Designing a small protein to bind FliW

FliW, a bacterial flagellar assembly factor, presents a site where hydrophobic side chains lie among charged loops and exposed strand edges. A binder must cover the greasy patches without stranding polar groups that give up water. The structures and binding effects described here are all computed, and none has been tested by experiment.

The target sequence: MNTATVKNIAPSTGFDTTRFGRLEVTEDRVISFVQGMPGFERLKRFILIDHDQEGVFKWLQAVDDPAVAFLLTDPTSFKPGYTVPIRKGEIEGLGAENADSLITLVMVCVSQGAKQLSLNLKGPVVFNADNMRAVQCVIDRDDYPSNFPVKI

The starting binder, of 64 residues: MSKYDYDFFIDGRKFYKDKDKNKPPIYGPKPENKDKKVIVNGELVDVRELDELLERAAKVVKRR

In silico complex, binder last:
Amino acid sequence: MNTATVKNIAPSTGFDTTRFGRLEVTEDRVISFVQGMPGFERLKRFILIDHDQEGVFKWLQAVDDPAVAFLLTDPTSFKPGYTVPIRKGEIEGLGAENADSLITLVMVCVSQGAKQLSLNLKGPVVFNADNMRAVQCVIDRDDYPSNFPVKI
Amino acid sequence: MSKYDYDFFIDGRKFYKDKDKNKPPIYGPKPENKDKKVIVNGELVDVRELDELLERAAKVVKRR
């Protein structure tokens, strides 16, 4: 009896990266940005790559540009109580009914000379894990710095 | 004063914590082309120096 095993052959996409070589991932790993990020507006398709097995840091790698990836981390690992005051338009653009499926990561910035890390708490990247949509928010508040230091 | 129409606070601690056996994590492969540099928020950074810095930062997370 041949059962239908088509679901075991997931569609995939292959692409080159300068940092990680050639990758092949299933399509359900592809994250779609509703609007392109500032400075990278044409890049809409990304994947997440764990930096290592610890999973503390992740790379947001562009599918359509081998050279573009952003280093991300969970902001609550370094600033307990961090929250995102998300707007209705952003929730609607993410296709979310509520915040339960939303995941927040922030960009990690390296100071000159690779001596210090800081977090862009002003511009979190918010993902809807249910549909793999994402957006970068901009929080226009004084208590959301773009260069929050990581104490090592 | 915020100009937001609606505020939602998202718990940033939720992330891919439970690995689906059909969706294993993708680990960054070793740089296939030598000592590459990577762009971190617009800055070009040596991979070895970044790895050391990230390892130290990860120890802070693990101590919590």

Each candidate is made from the running best, initially the starting binder, and compared with it. Mutations are always in the binder.

Problem. Candidate 1 is K23Q+Y27F+R64Y. Binder K23 forms a salt bridge with target D28, Y27 lies against target D50, D52 and Q53, and R64 grazes target S77. Is binding predicted to strengthen?

Solution. No, predicted binding roughly matches the running best. The pose shifts, the salt bridge disappears, F27 only brushes the target and Y64 finds no steady partner. The old contacts seem dispensable or compensated, and the starting binder stays.

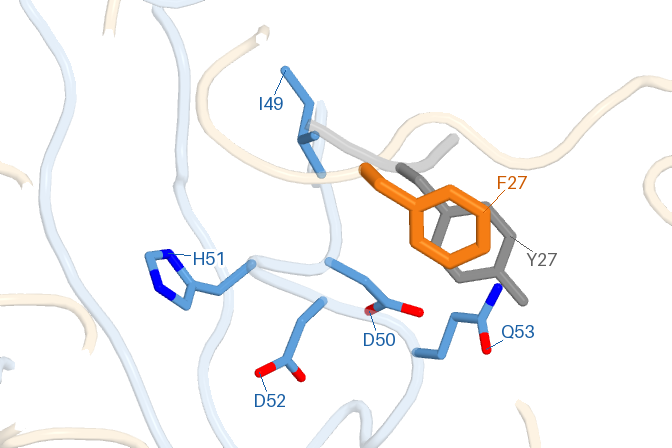
Y27F near target D50, D52 and Q53, with the old side chain gray, the new one orange and target residues blue. Here and below, any dashes link polar atoms that lie close in one sampled model; a bond that most other predictions lack is treated as absent in the text.

Problem. Candidate 2 is K23Y+D51E+L54A. Besides K23's salt bridge, this alters helix residues D51, hydrogen-bonded to target H51, and L54, packed against target H51, F57, L71 and L117. Does the variant enhance modeled binding?

Solution. No, modeled binding is essentially unaltered, and the candidate is dropped. Y23 loses the bridge, E51 keeps the hydrogen bond but nears the like-charged target D52, and A54 retains only F57. New hydrogen bonds from binder N41 to the target backbone may offset the losses.

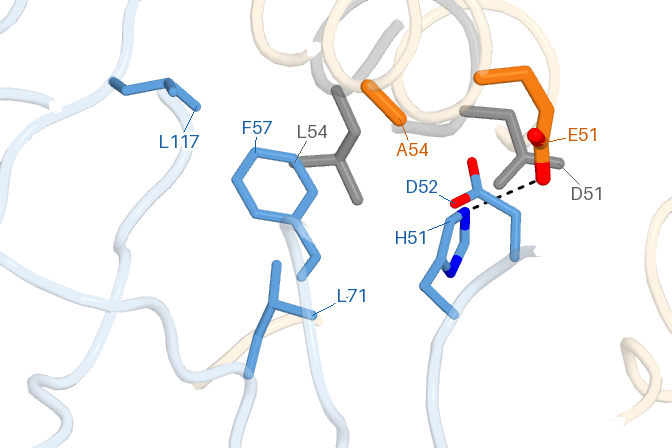
L54A and D51E beside target H51, D52, F57, L71 and L117.

Problem. Candidate 3 is F15I+I39V. Binder strand residue F15 rests on target L48, K58, I103 and L105, while I39 has no steady contact. Is the pair likely to harm binding?

Solution. No, it is likely neutral, so the running best stands. The smaller I15 keeps only I103, while the backbone of V39 hydrogen-bonds to target R19, perhaps an even trade.

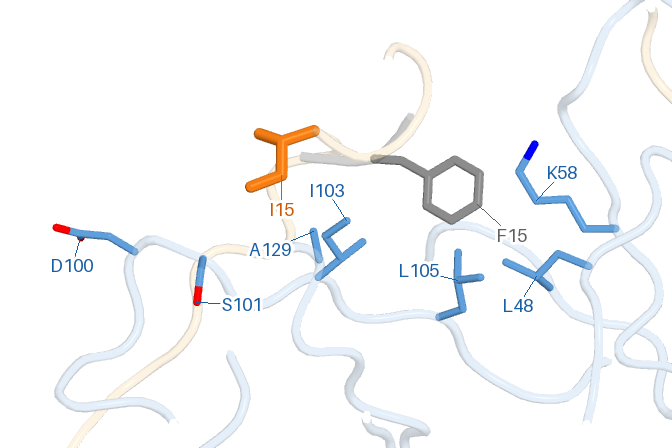
F15I with target L48, K58, I103 and L105.

Problem. Candidate 4 is V40L+V45M+D51G. Both binder valines sit in strands and touch target V110, V40 also meets target L71, and D51 bonds to target H51. Should we expect stronger binding?

Solution. No, predicted binding weakens, and the candidate is discarded. No reliable pose emerges, so contacts cannot explain the loss. Longer side chains might crowd the patch, or glycine might loosen the helix.

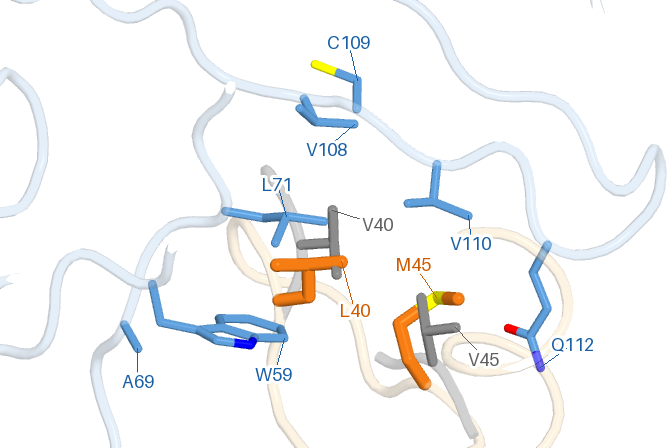
V40L and V45M near target L71 and V110.

Problem. Candidate 5 is L54N+R64S. Binder L54 covers the hydrophobic patch around target F57, and the terminal R64 skims target S77. Does this variant improve computed binding?

Solution. No, computed binding is about the same, and neither mutation is kept. The pose is uncertain, but alongside candidate 2 the result hints that leucine is not essential at position 54.

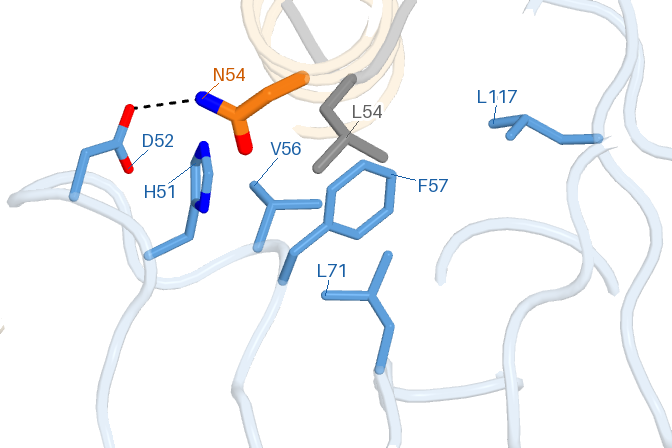
L54N amid target H51, F57, L71 and L117.

Problem. Candidate 6 is K21L+D51N+V60Y. Binder loop residue K21 has no steady partner, D51 bonds to target H51, and helix residue V60 touches target I152. Are these mutations likely to be harmful?

Solution. No, they are likely beneficial, and this becomes the running best. L21 packs against target I103, N51 preserves the hydrogen bond without a negative charge, and Y60 spans target F78 and I152. Added hydrophobic burial plausibly helps, though the credit cannot be divided.

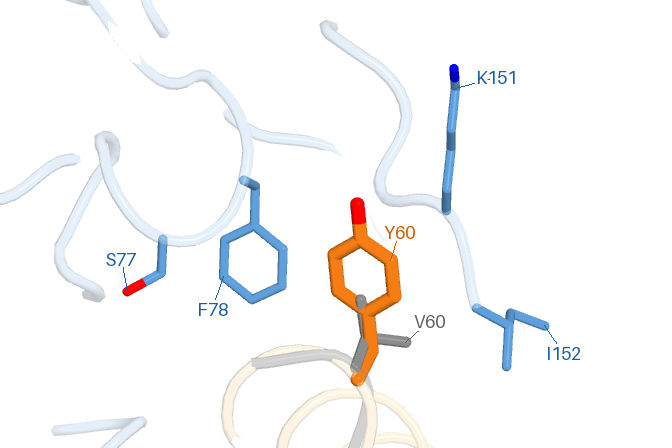
V60Y beside target F78 and I152.

Problem. Candidate 7 is F15L+Y16F. Binder F15 now contacts target K58, I103 and L105, while neighboring Y16 touches I103 and hydrogen-bonds to K58. Does the pair bring about stronger predicted binding?

Solution. No, the prediction matches the running best, which stays. L15 holds only I103, and F16, lacking the hydroxyl, loses the hydrogen bond and settles on L105. New contacts from binder L21 and N22 to target L48 may compensate.

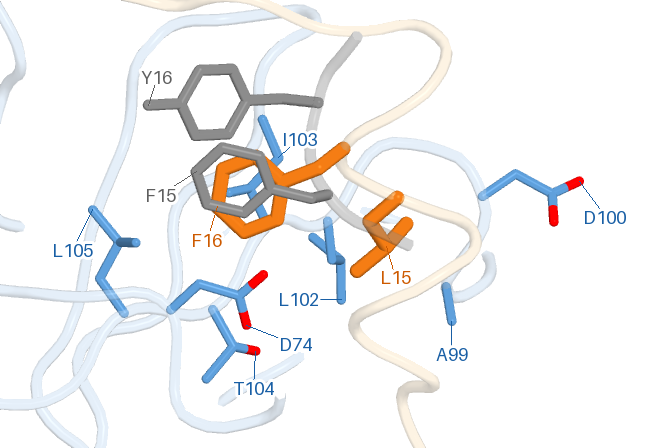
F15L and Y16F near target I103 and L105.

Problem. Candidate 8 is G12D+I26V+N41G, all in binder loops. G12 pairs backbones with target Y82, I26 does so with target D50 while touching V25 and R29, and N41 grazes target C109. Does the variant enhance modeled binding?

Solution. No, modeled binding hardly changes, and the candidate is set aside. Both backbone pairings vanish, D12 approaches the like-charged target D74, and V26 and G41 make only glancing contact. Binder V40 gains target W59, but the contacts do not really explain this tolerance.

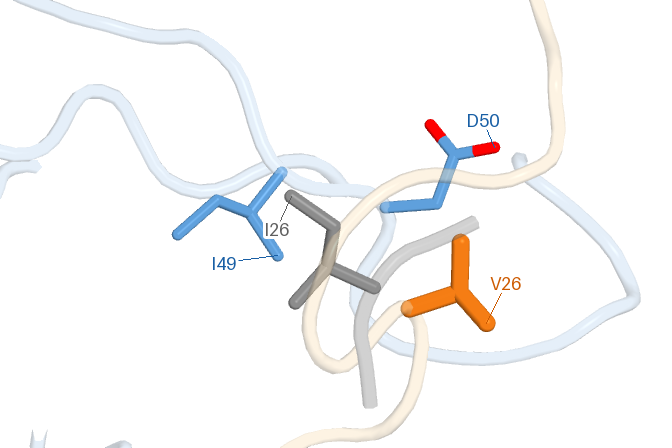
I26V near target I49 and D50, with the old binder laid onto the new pose.

Problem. Candidate 9 is F8L+G12S. In the binder's first strand, F8 pairs backbones with target I86 and packs against I86, I91 and A99. G12 pairs with target Y82. Is binding likely to suffer?

Solution. No, the change is likely neutral, and it is not retained. L8 keeps the backbone bond but loses the ring's packing, while S12 trades Y82 for target T104. Fresh contacts from binder L21 and N22 may again make up the difference.

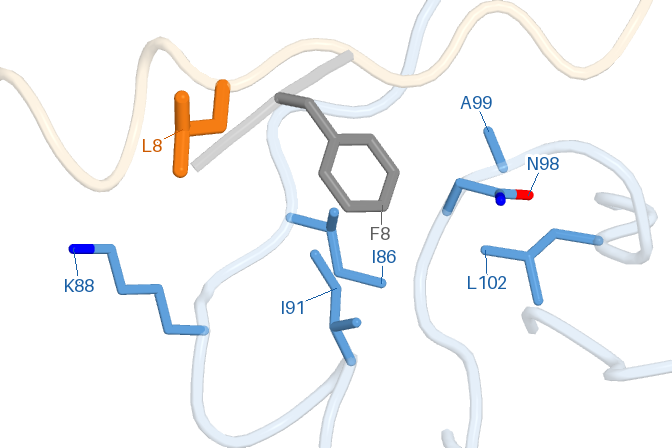
F8L facing target I86, I91 and A99.

Problem. Candidate 10 is I26T+N41L+V61E. Binder I26 touches target V25 and R29, N41 lightly meets target C109, and helix residue V61 sits against target V56, S77 and F78. Is stronger binding expected?

Solution. No, predicted binding weakens, leaving the running best in place. Without a dependable pose the cause is uncertain, but putting a hydroxyl and a carboxylate where hydrophobic side chains packed could be costly.

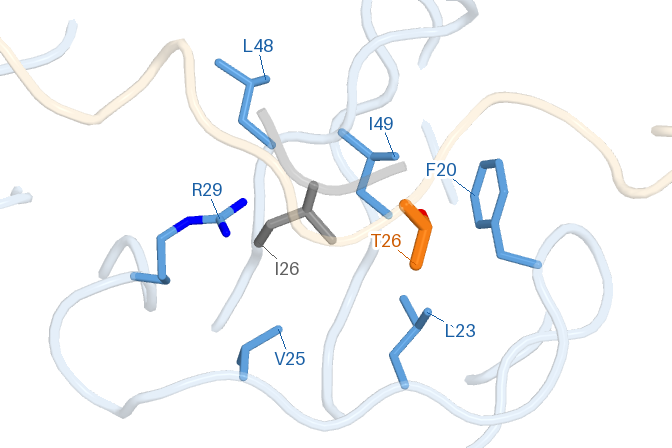
I26T near target V25, R29 and I49.

Problem. Candidate 11 is R13P+L21A+E43L. Binder strand residue R13 leans on target T76, L21 covers target I103, and E43 grazes target V110. Does this variant improve computed binding?

Solution. No, it reduces computed binding and is dropped. The model gives no trustworthy pose. Proline, lacking an amide hydrogen, may disrupt the strand, and alanine may be too short to reach I103.

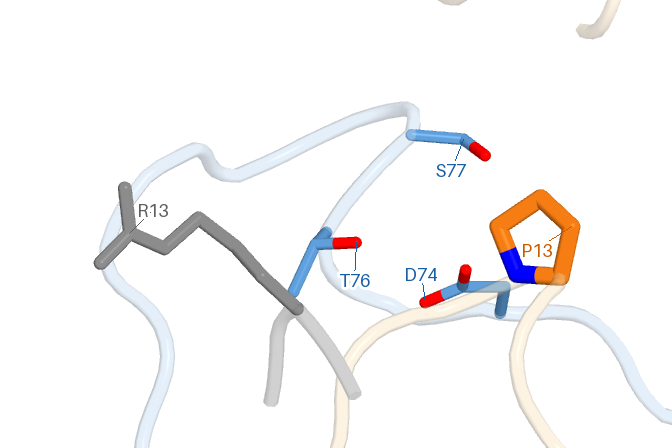
R13P near target D74, T76 and S77, with the variant laid onto the earlier design's pose.

Problem. Candidate 12 is F8Y+E32L. Binder F8 lies against target I86, I91 and A99, whereas loop residue E32 has no steady contact. Is the pair likely to harm binding?

Solution. No, it is likely beneficial and gives a new running best. Y8 keeps the backbone bond to I86 and packs only on I91. L32 now meets target R19, F20 and W59. Covering this aromatic patch is the likelier source of the gain, although neither mutation is tried alone.

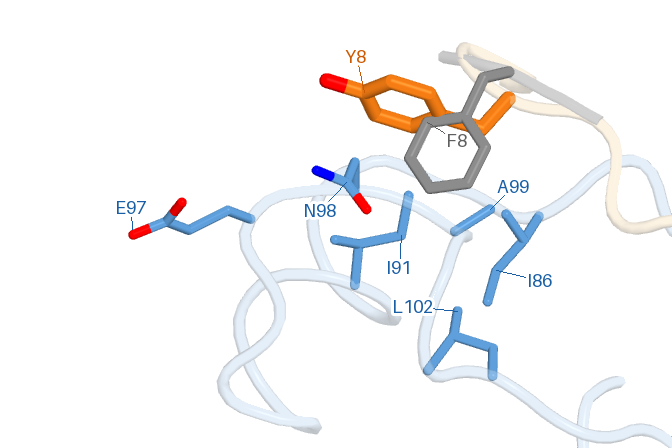
F8Y beside target I86, I91 and A99.

Problem. Candidate 13 is K30N+L32D. Binder loop residue K30 lies along target F20, L23 and I49, and L32 covers target R19, F20 and W59. Does predicted binding grow stronger?

Solution. No, predicted binding weakens sharply, and the running best remains. N30 merely brushes R19, D32 has no steady contact, and nearby loop contacts also disappear. Short polar side chains probably cannot replace leucine or lysine's long hydrocarbon stem on this surface.

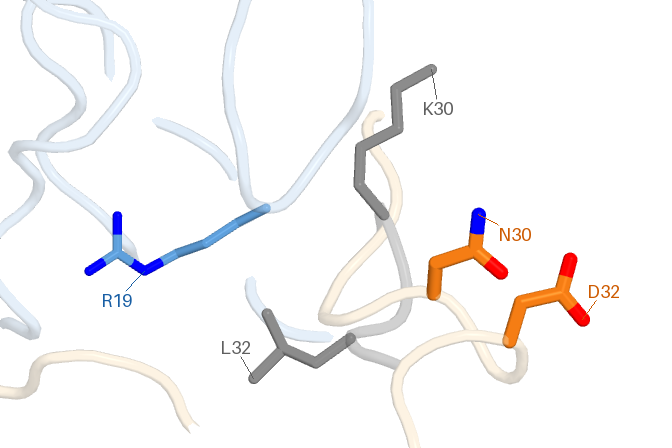
K30N and L32D near target R19, with the old binder laid onto the new pose.

Problem. Candidate 14 is F9E+D18N+I26V. Binder strand residue F9 rests on target T83 and P85, loop residue D18 lacks a steady partner, and I26 now touches target L48 and I49. Does the variant enhance modeled binding?

Solution. Yes, modeled binding improves, and all three mutations carry forward. The pose shifts, with E9 pairing backbones with target V84 and I86, and binder D7 also pairing with V84. E9 also forms a salt bridge with target R141. N18 hydrogen-bonds to the backbone of target D100, where aspartate might be repelled, and V26 adds target D50 and K58. The new strand register may matter most, since I26V brought no gain as part of candidate 8.

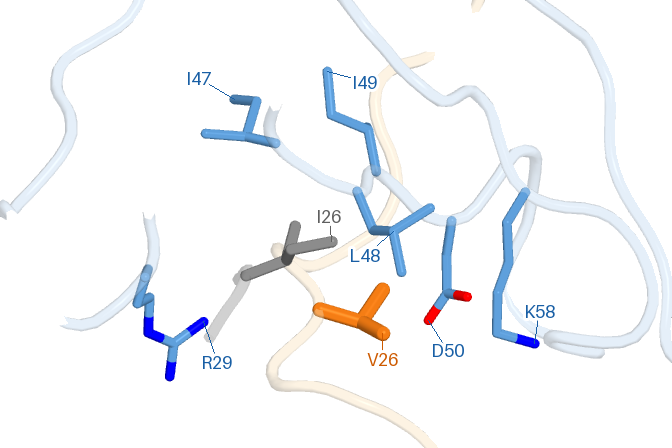
I26V with target L48, I49, D50 and K58.

Problem. Candidate 15 is I39E+L54H. The backbone of binder I39 bonds to target R19, and L54 packs against target H51, F57, L71 and L117. Are these mutations likely to be harmful?

Solution. No, they are likely beneficial, and the candidate becomes the running best. E39 keeps the backbone bond. H54 packs against target H51, V56 and F57 and hydrogen-bonds to target D52 and the backbone of V56 and F57. Histidine may suit this partly polar pocket by combining packing with hydrogen bonding, a benefit not apparent with alanine or asparagine, though E39 may contribute.

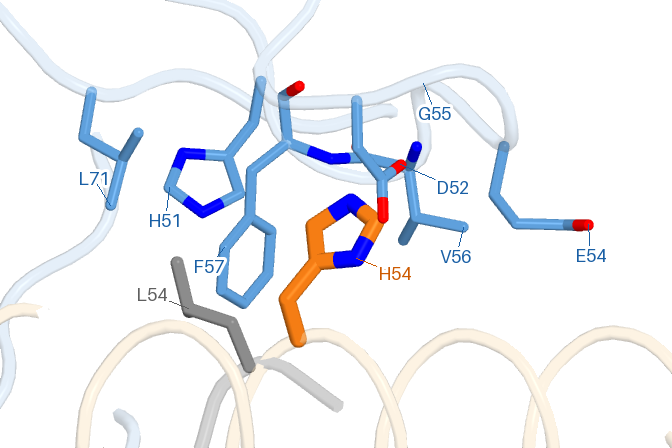
L54H among target H51, D52, V56 and F57.

Problem. Candidate 16 is E9G+F15L+R64L. Binder E9 holds the strand pairing and the bridge to target R141, F15 now touches target N98 and A99, and R64 skims target S77. Should we expect stronger binding?

Solution. No, predicted binding weakens, and the candidate is discarded. The pose shifts and G9 loses both pairing and bridge. L15 moves to target L102 and I103, while L64 stays peripheral. Flexible glycine is the main suspect, as changes at 15 and 64 were tolerated earlier, albeit in different poses.

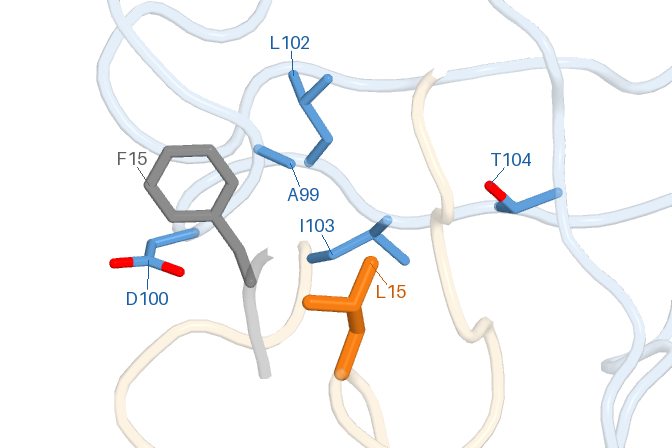
F15L near target A99, L102 and I103, with the old binder laid onto the new pose.

The best design overall is candidate 15, which has a confidently modeled interface and is predicted to bind far better than the start. It carries F8Y+F9E+D18N+K21L+I26V+E32L+I39E+D51N+L54H+V60Y.

Its sequence: MSKYDYDYEIDGRKFYKNKDLNKPPVYGPKPLNKDKKVEVNGELVDVRELNELHERAAKYVKRR

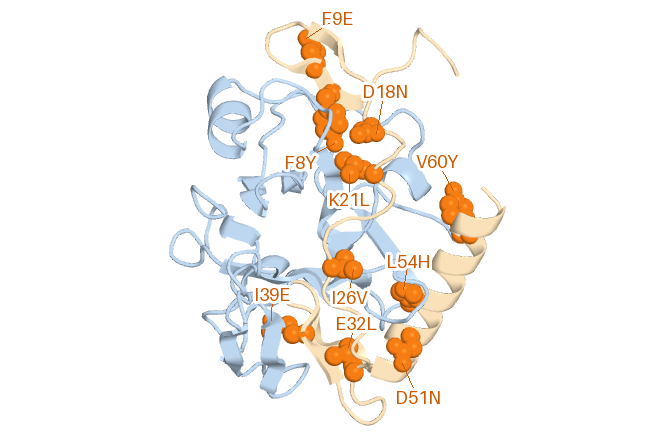
The whole final complex, with the target pale blue, the binder pale orange and side chains that differ from the start as orange spheres.

The predictions favor a binder whose residues 7 to 9 pair with the target backbone at V84 and I86, with an aromatic side chain at 8 and glutamate at 9 facing target R141. They favor leucine at 21 against target I103, and a long-stemmed side chain at 30 with leucine at 32 over the target's F20 and W59 patch. Along the helix, they favor asparagine at 51 for target H51, histidine at 54 for packing and hydrogen bonds, and hydrophobic contact from Y60 and V61 around target F78.

Binder positions 15 and 64 appear more forgiving. Although every candidate combines mutations, the predictions argue against short polar residues at 30 and 32 and, more tentatively, against glycine or proline in the strands, glycine at 51, longer side chains at 40 and 45, and a charge at 61.